The target was a flavin reductase from Micromonospora, possibly a single domain of it. The binding site lay mainly along a helix of largely nonpolar residues and one aspartate, bordered by the target's N-terminal loops.

Target sequence: MPRPHPGSTHVYSRPAWRCRTCGAPWPCQPAKLRLLGEYKKDRLALSMYLGTLLDVAVSEVPADSGENLLERFVSWARPPRRPRY

Starting binder, a 121-residue nanobody: AVQLQASGGGFVQPGGSLRLSCAASGFTNNLGLRGWFRQAPGKEREFVSSIAHSGSFTNYADSVKGRFTISRDNSKNTVYLQMNSLRAEDTATYYCAKTVLVDDNDFETYWGQGTQVTVSS

This is the structural model for those sequences.
């Protein structure tokens, strides 16, 4: 499979899991928008892809960060919920 | 040659239980998701449950939450779906699946053969 092009797709780096374009923790907002667009017809496939990345990232992202990796990698891609009050 | 072997389907009355198994073999990369999907006649395939190889999370469709339990035994490279309190609407062909990260921004999904679960009085 071709390598991601630097600066064009906001792809993750490993093992840091930061965006190779903007340096933010991956997924950055542009990466999220790209993935939602690419998978607009198959959101189950998106969920499987993100969960796969999560499983890899668990062994690479420092455990002492206190970060909720499930929220970071997967939960943002769920369909919008009804507003809560 | 990679393989996913699903088993454990059968015929059961409402309220009954079944346990599905999915053994994986031939994979050189065990990271990723293992999961179960189902498809009833005339309906689209739907997600049932998934579990990460690392144990980092499990997930369930709302329709099965509280009744089905996914688990894994990494020493046997096998995942299980314990299905309790079965209902007629759980009748479907159940497929197990595994994902593999193949490069920095793509993955492959492997599917096992289906196993039939029929819940009827």
């Amino acid at each position: 499979m071709p390598r991601p092009h630097p600066g064009s797709t906001h792809v993750y780096s490993r093992p840091a899991w930061r965006c190779r374009t903007c340096g933010a923790p991956w997924p950055c907002q542009p990466a999220k928008l790209r993935l939602l667009g690419e998978y607009k017809k198959d959101r189950l496939a998106l969920s499987m892809y993100l969960g796969t990345l999560l499983d890899v990232a668990v062994s690479e992202v420092p455990a002492d960060s206190g970060e909720n990796l499930l929220e970071r990698f997967v939960s943002w891609a769920r369909p919008p919920r009804r507003p809560r009050y | 040659a990679v393989q996913l072997q699903a088993s454990g389907g059968g015929f059961v009355q409402p309220g009954g239980s079944l346990r599905l198994s999915c053994a994986a073999s031939g994979f050189t990369n065990n990271l990723g998701l293992r999961g179960w999907f189902r498809q009833a006649p005339g309906k689209e395939r739907e997600f049932v449950s998934s579990i990460a190889h690392s144990g980092s999370f499990t997930n369930y469709a709302d329709s099965v939450k509280g009744r089905f339990t996914i688990s894994r035994d990494n020493s046997k490279n096998t995942v299980y779906l314990q299905m309790n309190s079965l209902r007629a609407e759980d009748t479907a062909t159940y497929y197990c699946a595994k994902t593999v990260l193949v490069d920095d921004n793509d993955f492959e999904t492997y599917w096992g053969q289906g196993t039939q679960v029929t819940v009827s009085s």

Numbering ran sequentially along each chain, not by an antibody scheme. All structures and binding changes were predicted by a computational model, not observed. Each variant was built on and compared with the reference, the best design up to that point, and mutations were always in the binder.

Variant 1 combined G32N in CDR1 with D103N and D104A in CDR3. Gly32 and Asp104 had made backbone hydrogen bonds to target Asp55 and Tyr12, respectively, and Asp103 had grazed that tyrosine. The predicted outcome was a large loss of binding. No reliable pose emerged, so contacts could not apportion the blame.

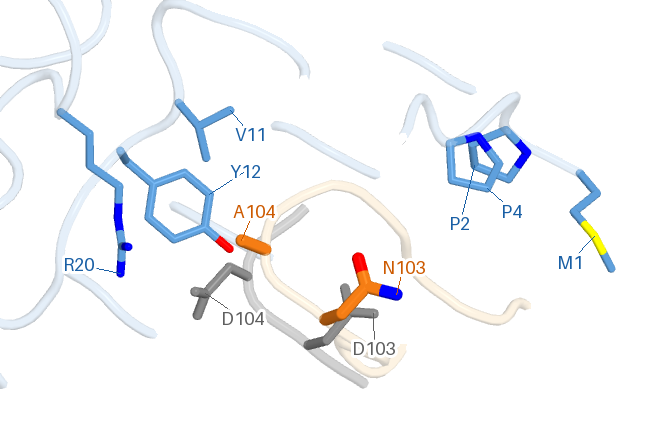
D104A and D103N near target Tyr12 and Arg20, with old side chains gray, new ones orange and target residues blue. Dashes in these pictures mark polar contacts in a single prediction; the text follows the consensus of the predictions, so the two can differ.

Variant 2, L101P, replaced a CDR3 leucine that lay against target Leu53 and Val56. It was predicted to be looser than the reference. Proline kept no lasting contact, probably because its ring lacked leucine's reach and constrained the loop.

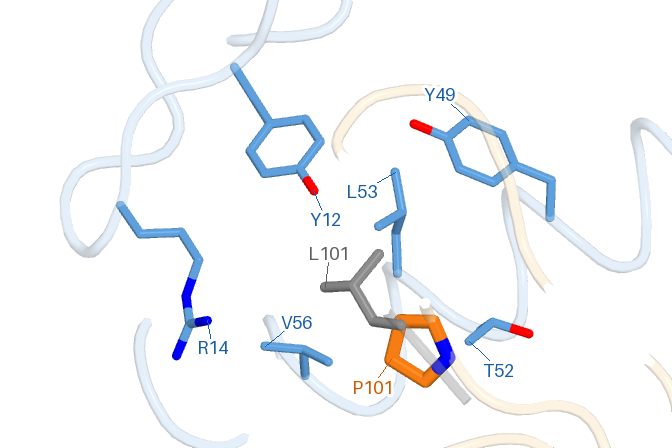
L101P near target Leu53 and Val56.

Variant 3 carried L33V, S56D and F107I, one in each CDR. Leu33 had rested on target Met48 and Gly51, Phe107 on target Met48 and Tyr49, and Ser56 had skimmed target Leu54, Asp55 and Val58. Computationally, it bound unfavorably compared with the reference. In a shifted pose, Val33 kept its partners, Ile107 met target Met1, Tyr49 and Thr52, and Asp56 held nothing. An acid near target Asp55 may have hurt, but its effect was not isolated.

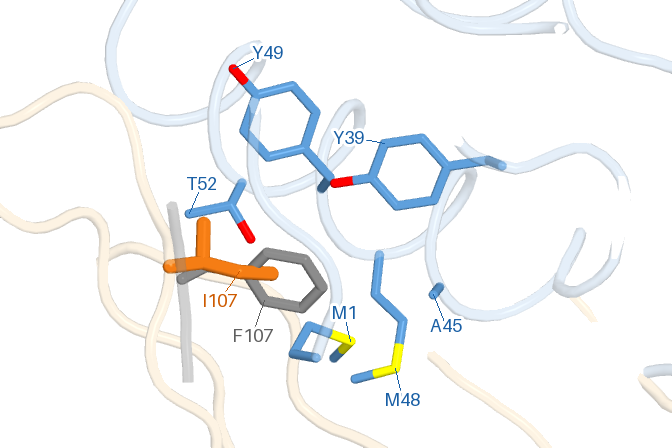
F107I near target Met48, Tyr49 and Thr52.

Variant 4, L31A, shortened a CDR1 side chain packed against target Val56. In the model, it left the binder binding more tightly, and it became the reference. Ala31 only brushed target Asp55 and Val56, so added contact did not explain the gain; leucine may have crowded this edge.

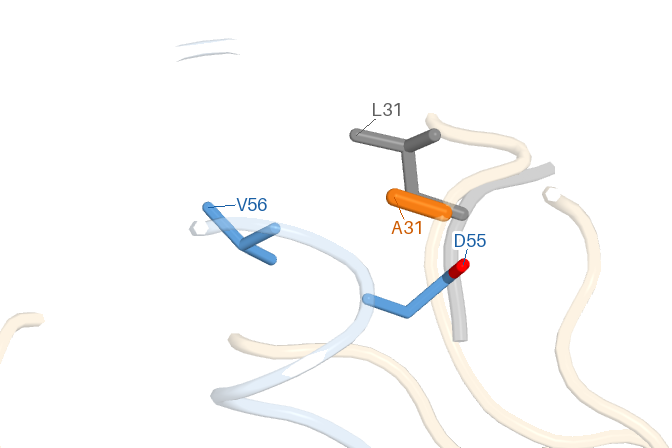
L31A beside target Asp55 and Val56.

Variant 5, D104Y, removed an aspartate that paired with target Arg20 and held target Tyr12 through packing and a backbone hydrogen bond. As far as predicted binding went, it was neutral, and it was not kept. Tyr104 retained the Tyr12 contacts and added a backbone hydrogen bond to target Tyr49, perhaps offsetting the lost salt bridge.

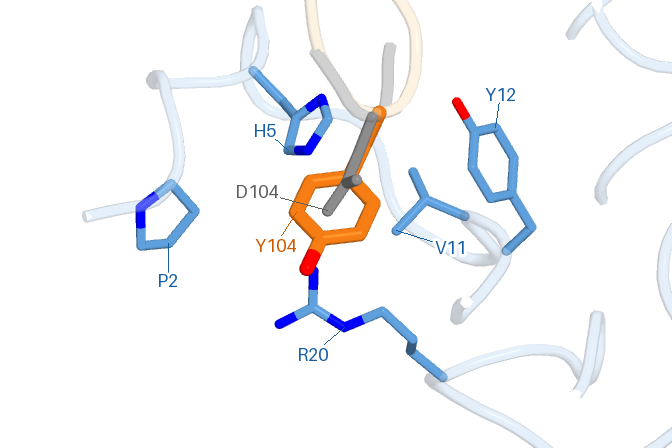
D104Y near target Tyr12 and Arg20.

Variant 6, L101F, put an aromatic ring where leucine met target Leu53 and Val56. The computed outcome was a large loss of binding, with no dependable pose. Together with the proline result, this suggested a spot that required leucine's size and shape as well as its nonpolar character.

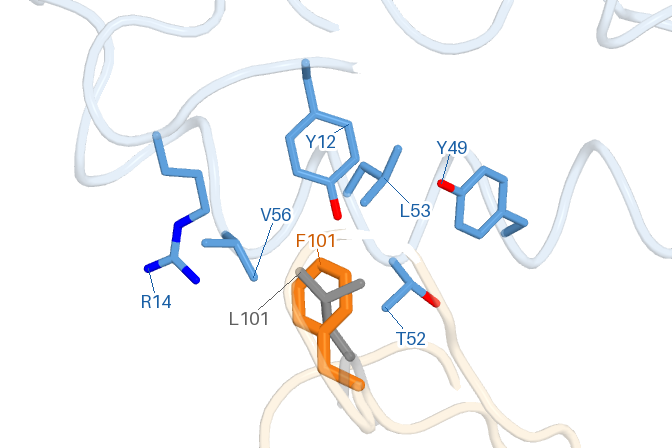
L101F near target Tyr49, Leu53 and Val56.

Variant 7 paired D104Y with T109S. Asp104 had engaged target Tyr12 and Arg20, while Thr109 in CDR3 had lightly touched target Met48. The pair was modelled as looser than the reference. Tyr104 behaved much as before and Ser109 still grazed the methionine, but binder Phe47 lost target Leu44, and CDR2 lost contacts with target Asp55. Since D104Y alone was neutral, T109S or the combination was the likely cause.

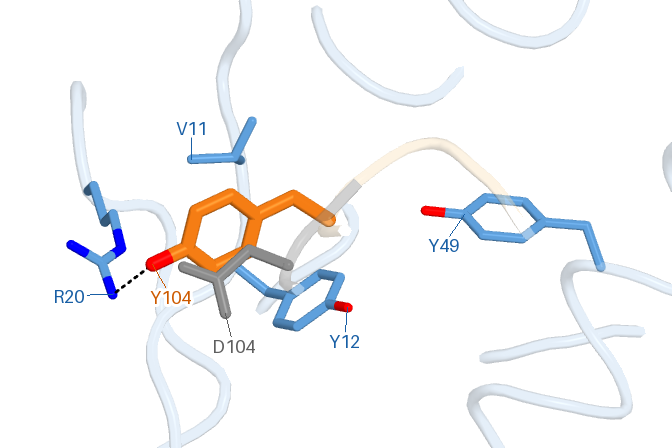
D104Y near target Val11, Tyr12 and Tyr49.

Variant 8 introduced V102Y and E108Y in CDR3. Val102 had no regular partner, and Glu108 had just reached target Met1. Computationally, it bound favorably compared with the reference, and both mutations were carried forward. Tyr102 merely brushed target Arg14, and Tyr108 made no stable contact. The benefit may have been indirect: binder Phe37 gained target Met1, and Phe107 traded target Met48 for Arg3 and Thr52, although Asp104 released target Tyr12.

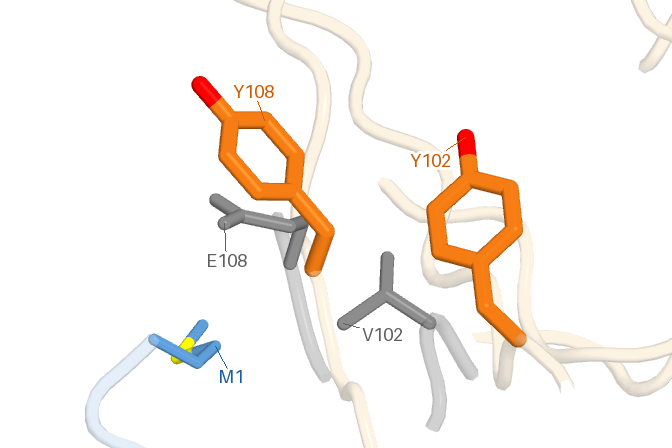
E108Y and V102Y, with target Met1.

Variant 9, T99L, removed a CDR3 threonine that packed against and hydrogen-bonded to target Thr52. It was expected to leave the binder binding less tightly. Leu99 settled on target Met48, which binder Phe37 no longer reached. The missing hydroxyl and the extra bulk were both plausible costs.

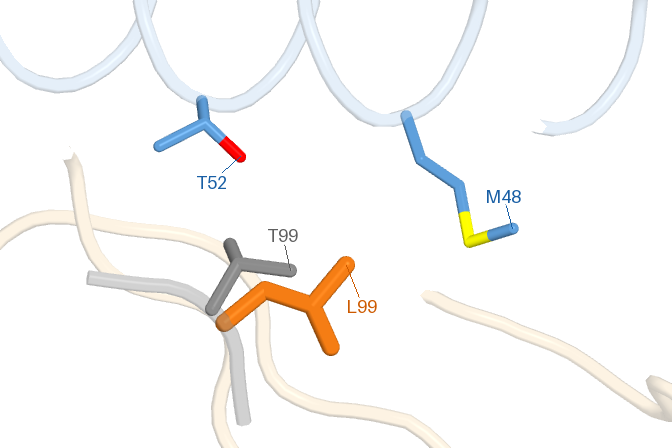
T99L near target Met48 and Thr52.

Variant 10, F107L, replaced the ring lying among target Met1, Arg3, Tyr49 and Thr52. For predicted binding it was neutral, and the reference stood. Leu107 kept only target Tyr49 and Thr52, suggesting that covering these two mattered more than being aromatic.

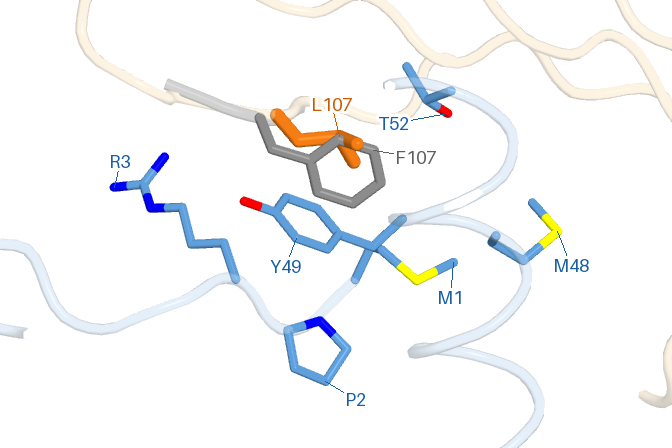
F107L near target Met1, Arg3, Tyr49 and Thr52.

Variant 11 combined A31L and Y102N. Ala31 by then rested on target Val56, and Tyr102 grazed target Arg14. The modelled outcome was a loss of binding. Leu31 touched the same valine and Asn102 made a backbone hydrogen bond to the arginine, but binder His53 lost its bond to target Asp55, and Asp106 its salt bridge to target Arg3. This fitted the earlier preference for alanine at 31, though Y102N could have contributed.

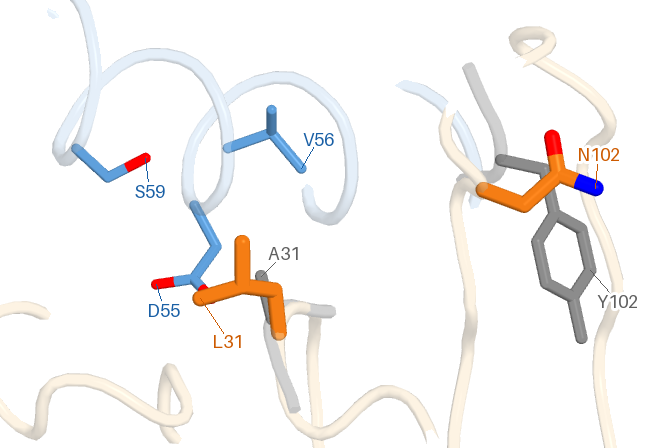
A31L and Y102N, with target Asp55, Val56 and Ser59.

Variant 12 carried L33T, T99Q and T109G. Leu33 had covered target Met48 and Gly51, while Thr99 and Thr109 had hydrogen-bonded to target Thr52 and the Met1 backbone, respectively. It was predicted to be far looser than the reference. No trustworthy pose remained, possibly because several anchors were disturbed together.

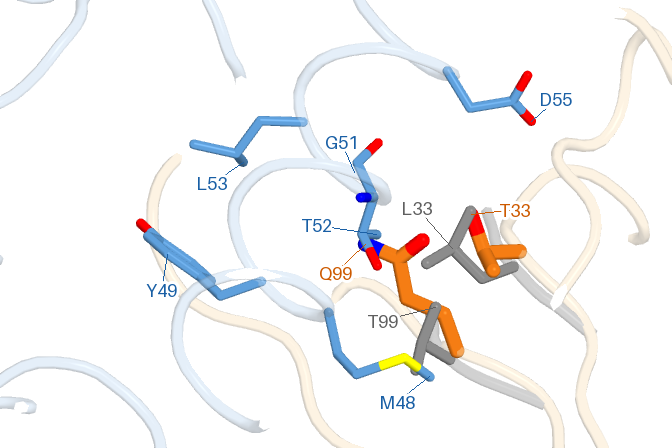
L33T and T99Q laid onto the earlier design's pose, near target Met48, Gly51 and Thr52.

Variant 13 brought together S54D, L101Q and F107W. Ser54 in CDR2 had hydrogen-bonded to target Asp55, Leu101 had contacted target Tyr12, Leu53 and Val56, and Phe107 had spanned the target's N terminus and helix. Computationally, it bound unfavorably compared with the reference. The pose moved, Asp54 faced the like charge of target Asp55, Gln101 lost steady contact, and Trp107 kept only target Tyr49 and Thr52. Repulsion and lost nonpolar packing were both likely penalties.

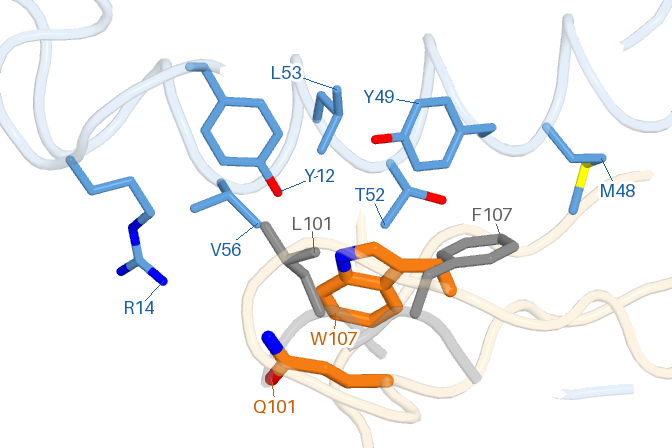
F107W and L101Q near target Tyr49, Thr52, Leu53 and Val56.

Variant 14 paired L33I with F107R. Leu33 had lain on target Met48 and Gly51, and Phe107 on target Met1, Arg3, Tyr49 and Thr52. In the model, the pair left the binder binding much less tightly. Ile33 kept its contacts, while Arg107 formed a salt bridge with target Glu38 but approached target Arg34. The pose shifted and binder Thr99 left target Thr52, suggesting that charge suited position 107 poorly, although L33I was not tested alone.

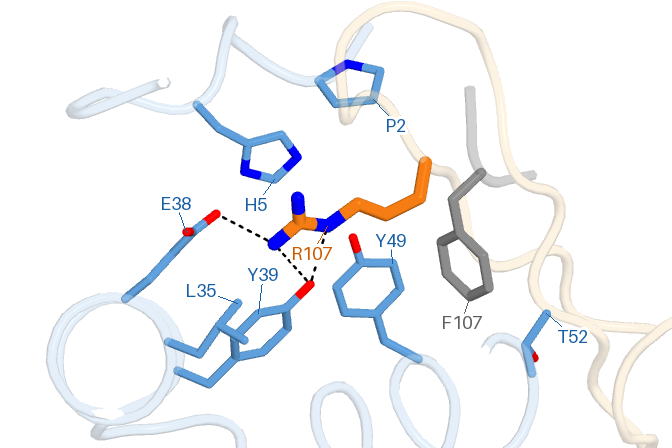
F107R near target Glu38, Tyr39 and Tyr49.

Variant 15 combined G55V and F57L in CDR2 with F107Y. Gly55 had lacked a steady partner, Phe57 had covered target Gly51, Leu54 and Leu70, and Phe107 sat as before. For predicted binding the set was beneficial, and it became the reference. Val55 packed against target Leu54 and Val58 and made a backbone hydrogen bond to target Asp55. Leu57 only skimmed the old partners, and Tyr107 retained those of phenylalanine. Valine's new nonpolar packing was a plausible explanation, but no variant isolated it.

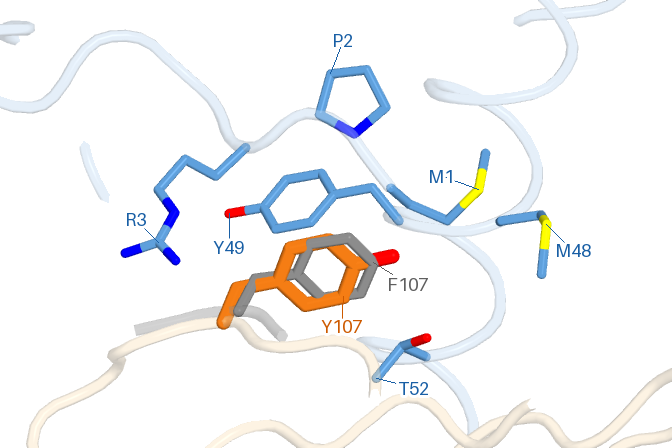
F107Y near target Met1, Arg3, Tyr49 and Thr52.

Variant 16 carried A31F and H53R. Ala31 had touched target Val56, and His53 in CDR2 had made a backbone hydrogen bond to target Asp55. The predicted outcome was a loss of binding. Arg53 preserved that bond, but Phe31 moved to target Ser59, and binder Val55 lost its own bond to the aspartate. Bulk at 31 was again a suspect, though the arginine could not be excluded.

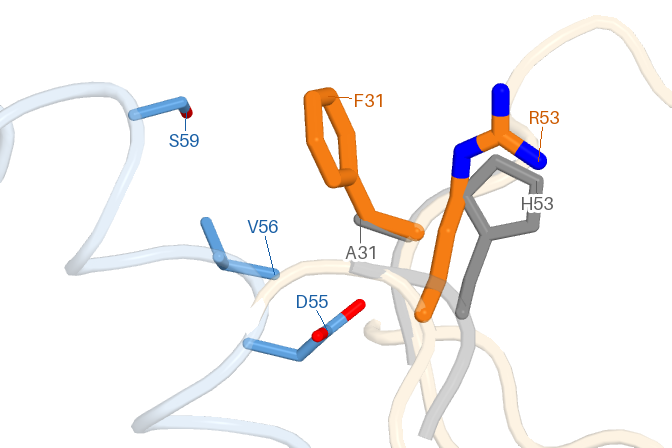
A31F and H53R near target Asp55, Val56 and Ser59.

Variant 17 joined G32N with V100Y in CDR3. Gly32 had made a backbone hydrogen bond to target Asp55, and Val100 had grazed target Thr52. It was computed to be far looser than the reference. Asn32 contacted both target residues and hydrogen-bonded to the aspartate, while Tyr100 remained peripheral. However, binder Ala31, Phe37 and Val55 each lost a contact. Both variants containing G32N fared very poorly, hinting at little room for a side chain there, though neither tested it alone.

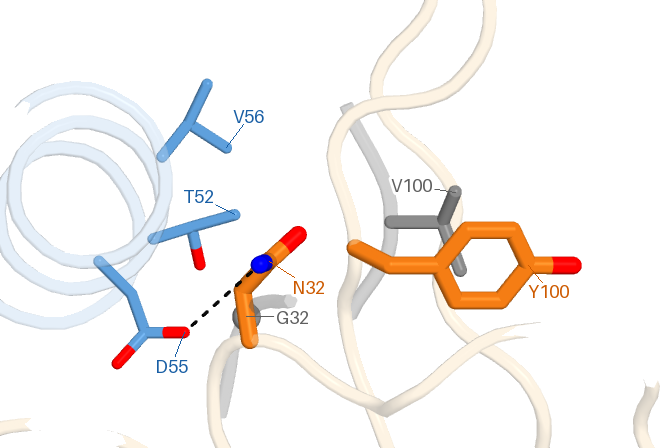
G32N and V100Y near target Thr52, Asp55 and Val56.

The best design overall was variant 15, carrying L31A, G55V, F57L, V102Y, F107Y and E108Y. It was predicted to bind far better than the start, with a confidently modelled interface.

Final sequence: AVQLQASGGGFVQPGGSLRLSCAASGFTNNAGLRGWFRQAPGKEREFVSSIAHSVSLTNYADSVKGRFTISRDNSKNTVYLQMNSLRAEDTATYYCAKTVLYDDNDYYTYWGQGTQVTVSS

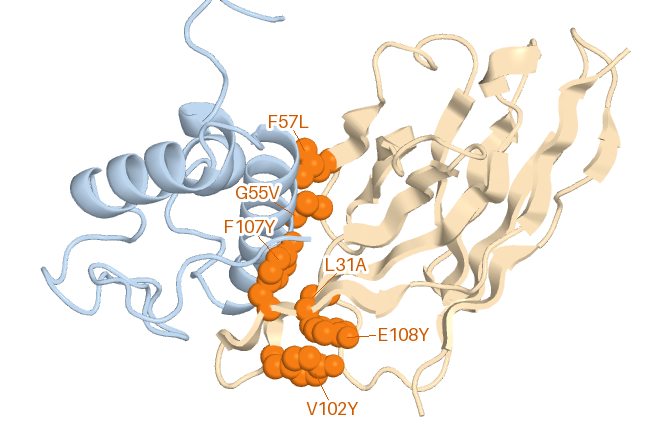
The whole final complex, with the target pale blue, the binder pale orange and side chains that differ from the start shown as orange spheres.

The predictions favored a binder that covered the target helix with well-fitted nonpolar side chains: Leu33 and framework Phe37 and Phe47 around target Met48, Val55 on target Leu54 and Val58, and Leu101 on target Leu53 and Val56. Position 107 accommodated phenylalanine, leucine or tyrosine over target Tyr49 and Thr52. The favored polar anchors were Thr99 on target Thr52, Thr109 on target Met1, Tyr102 and Asn105 on target Arg14, and backbone hydrogen bonds from CDR1 and CDR2 around target Asp55, with Ala31 and Gly32 kept small. The predictions disfavored bulk at 31, leucine at 99, and proline or phenylalanine at 101. Less certainly, since these came only in combinations, they also argued against asparagine at 32, shrinking Thr109, acids near target Asp55 and a positive charge at 107.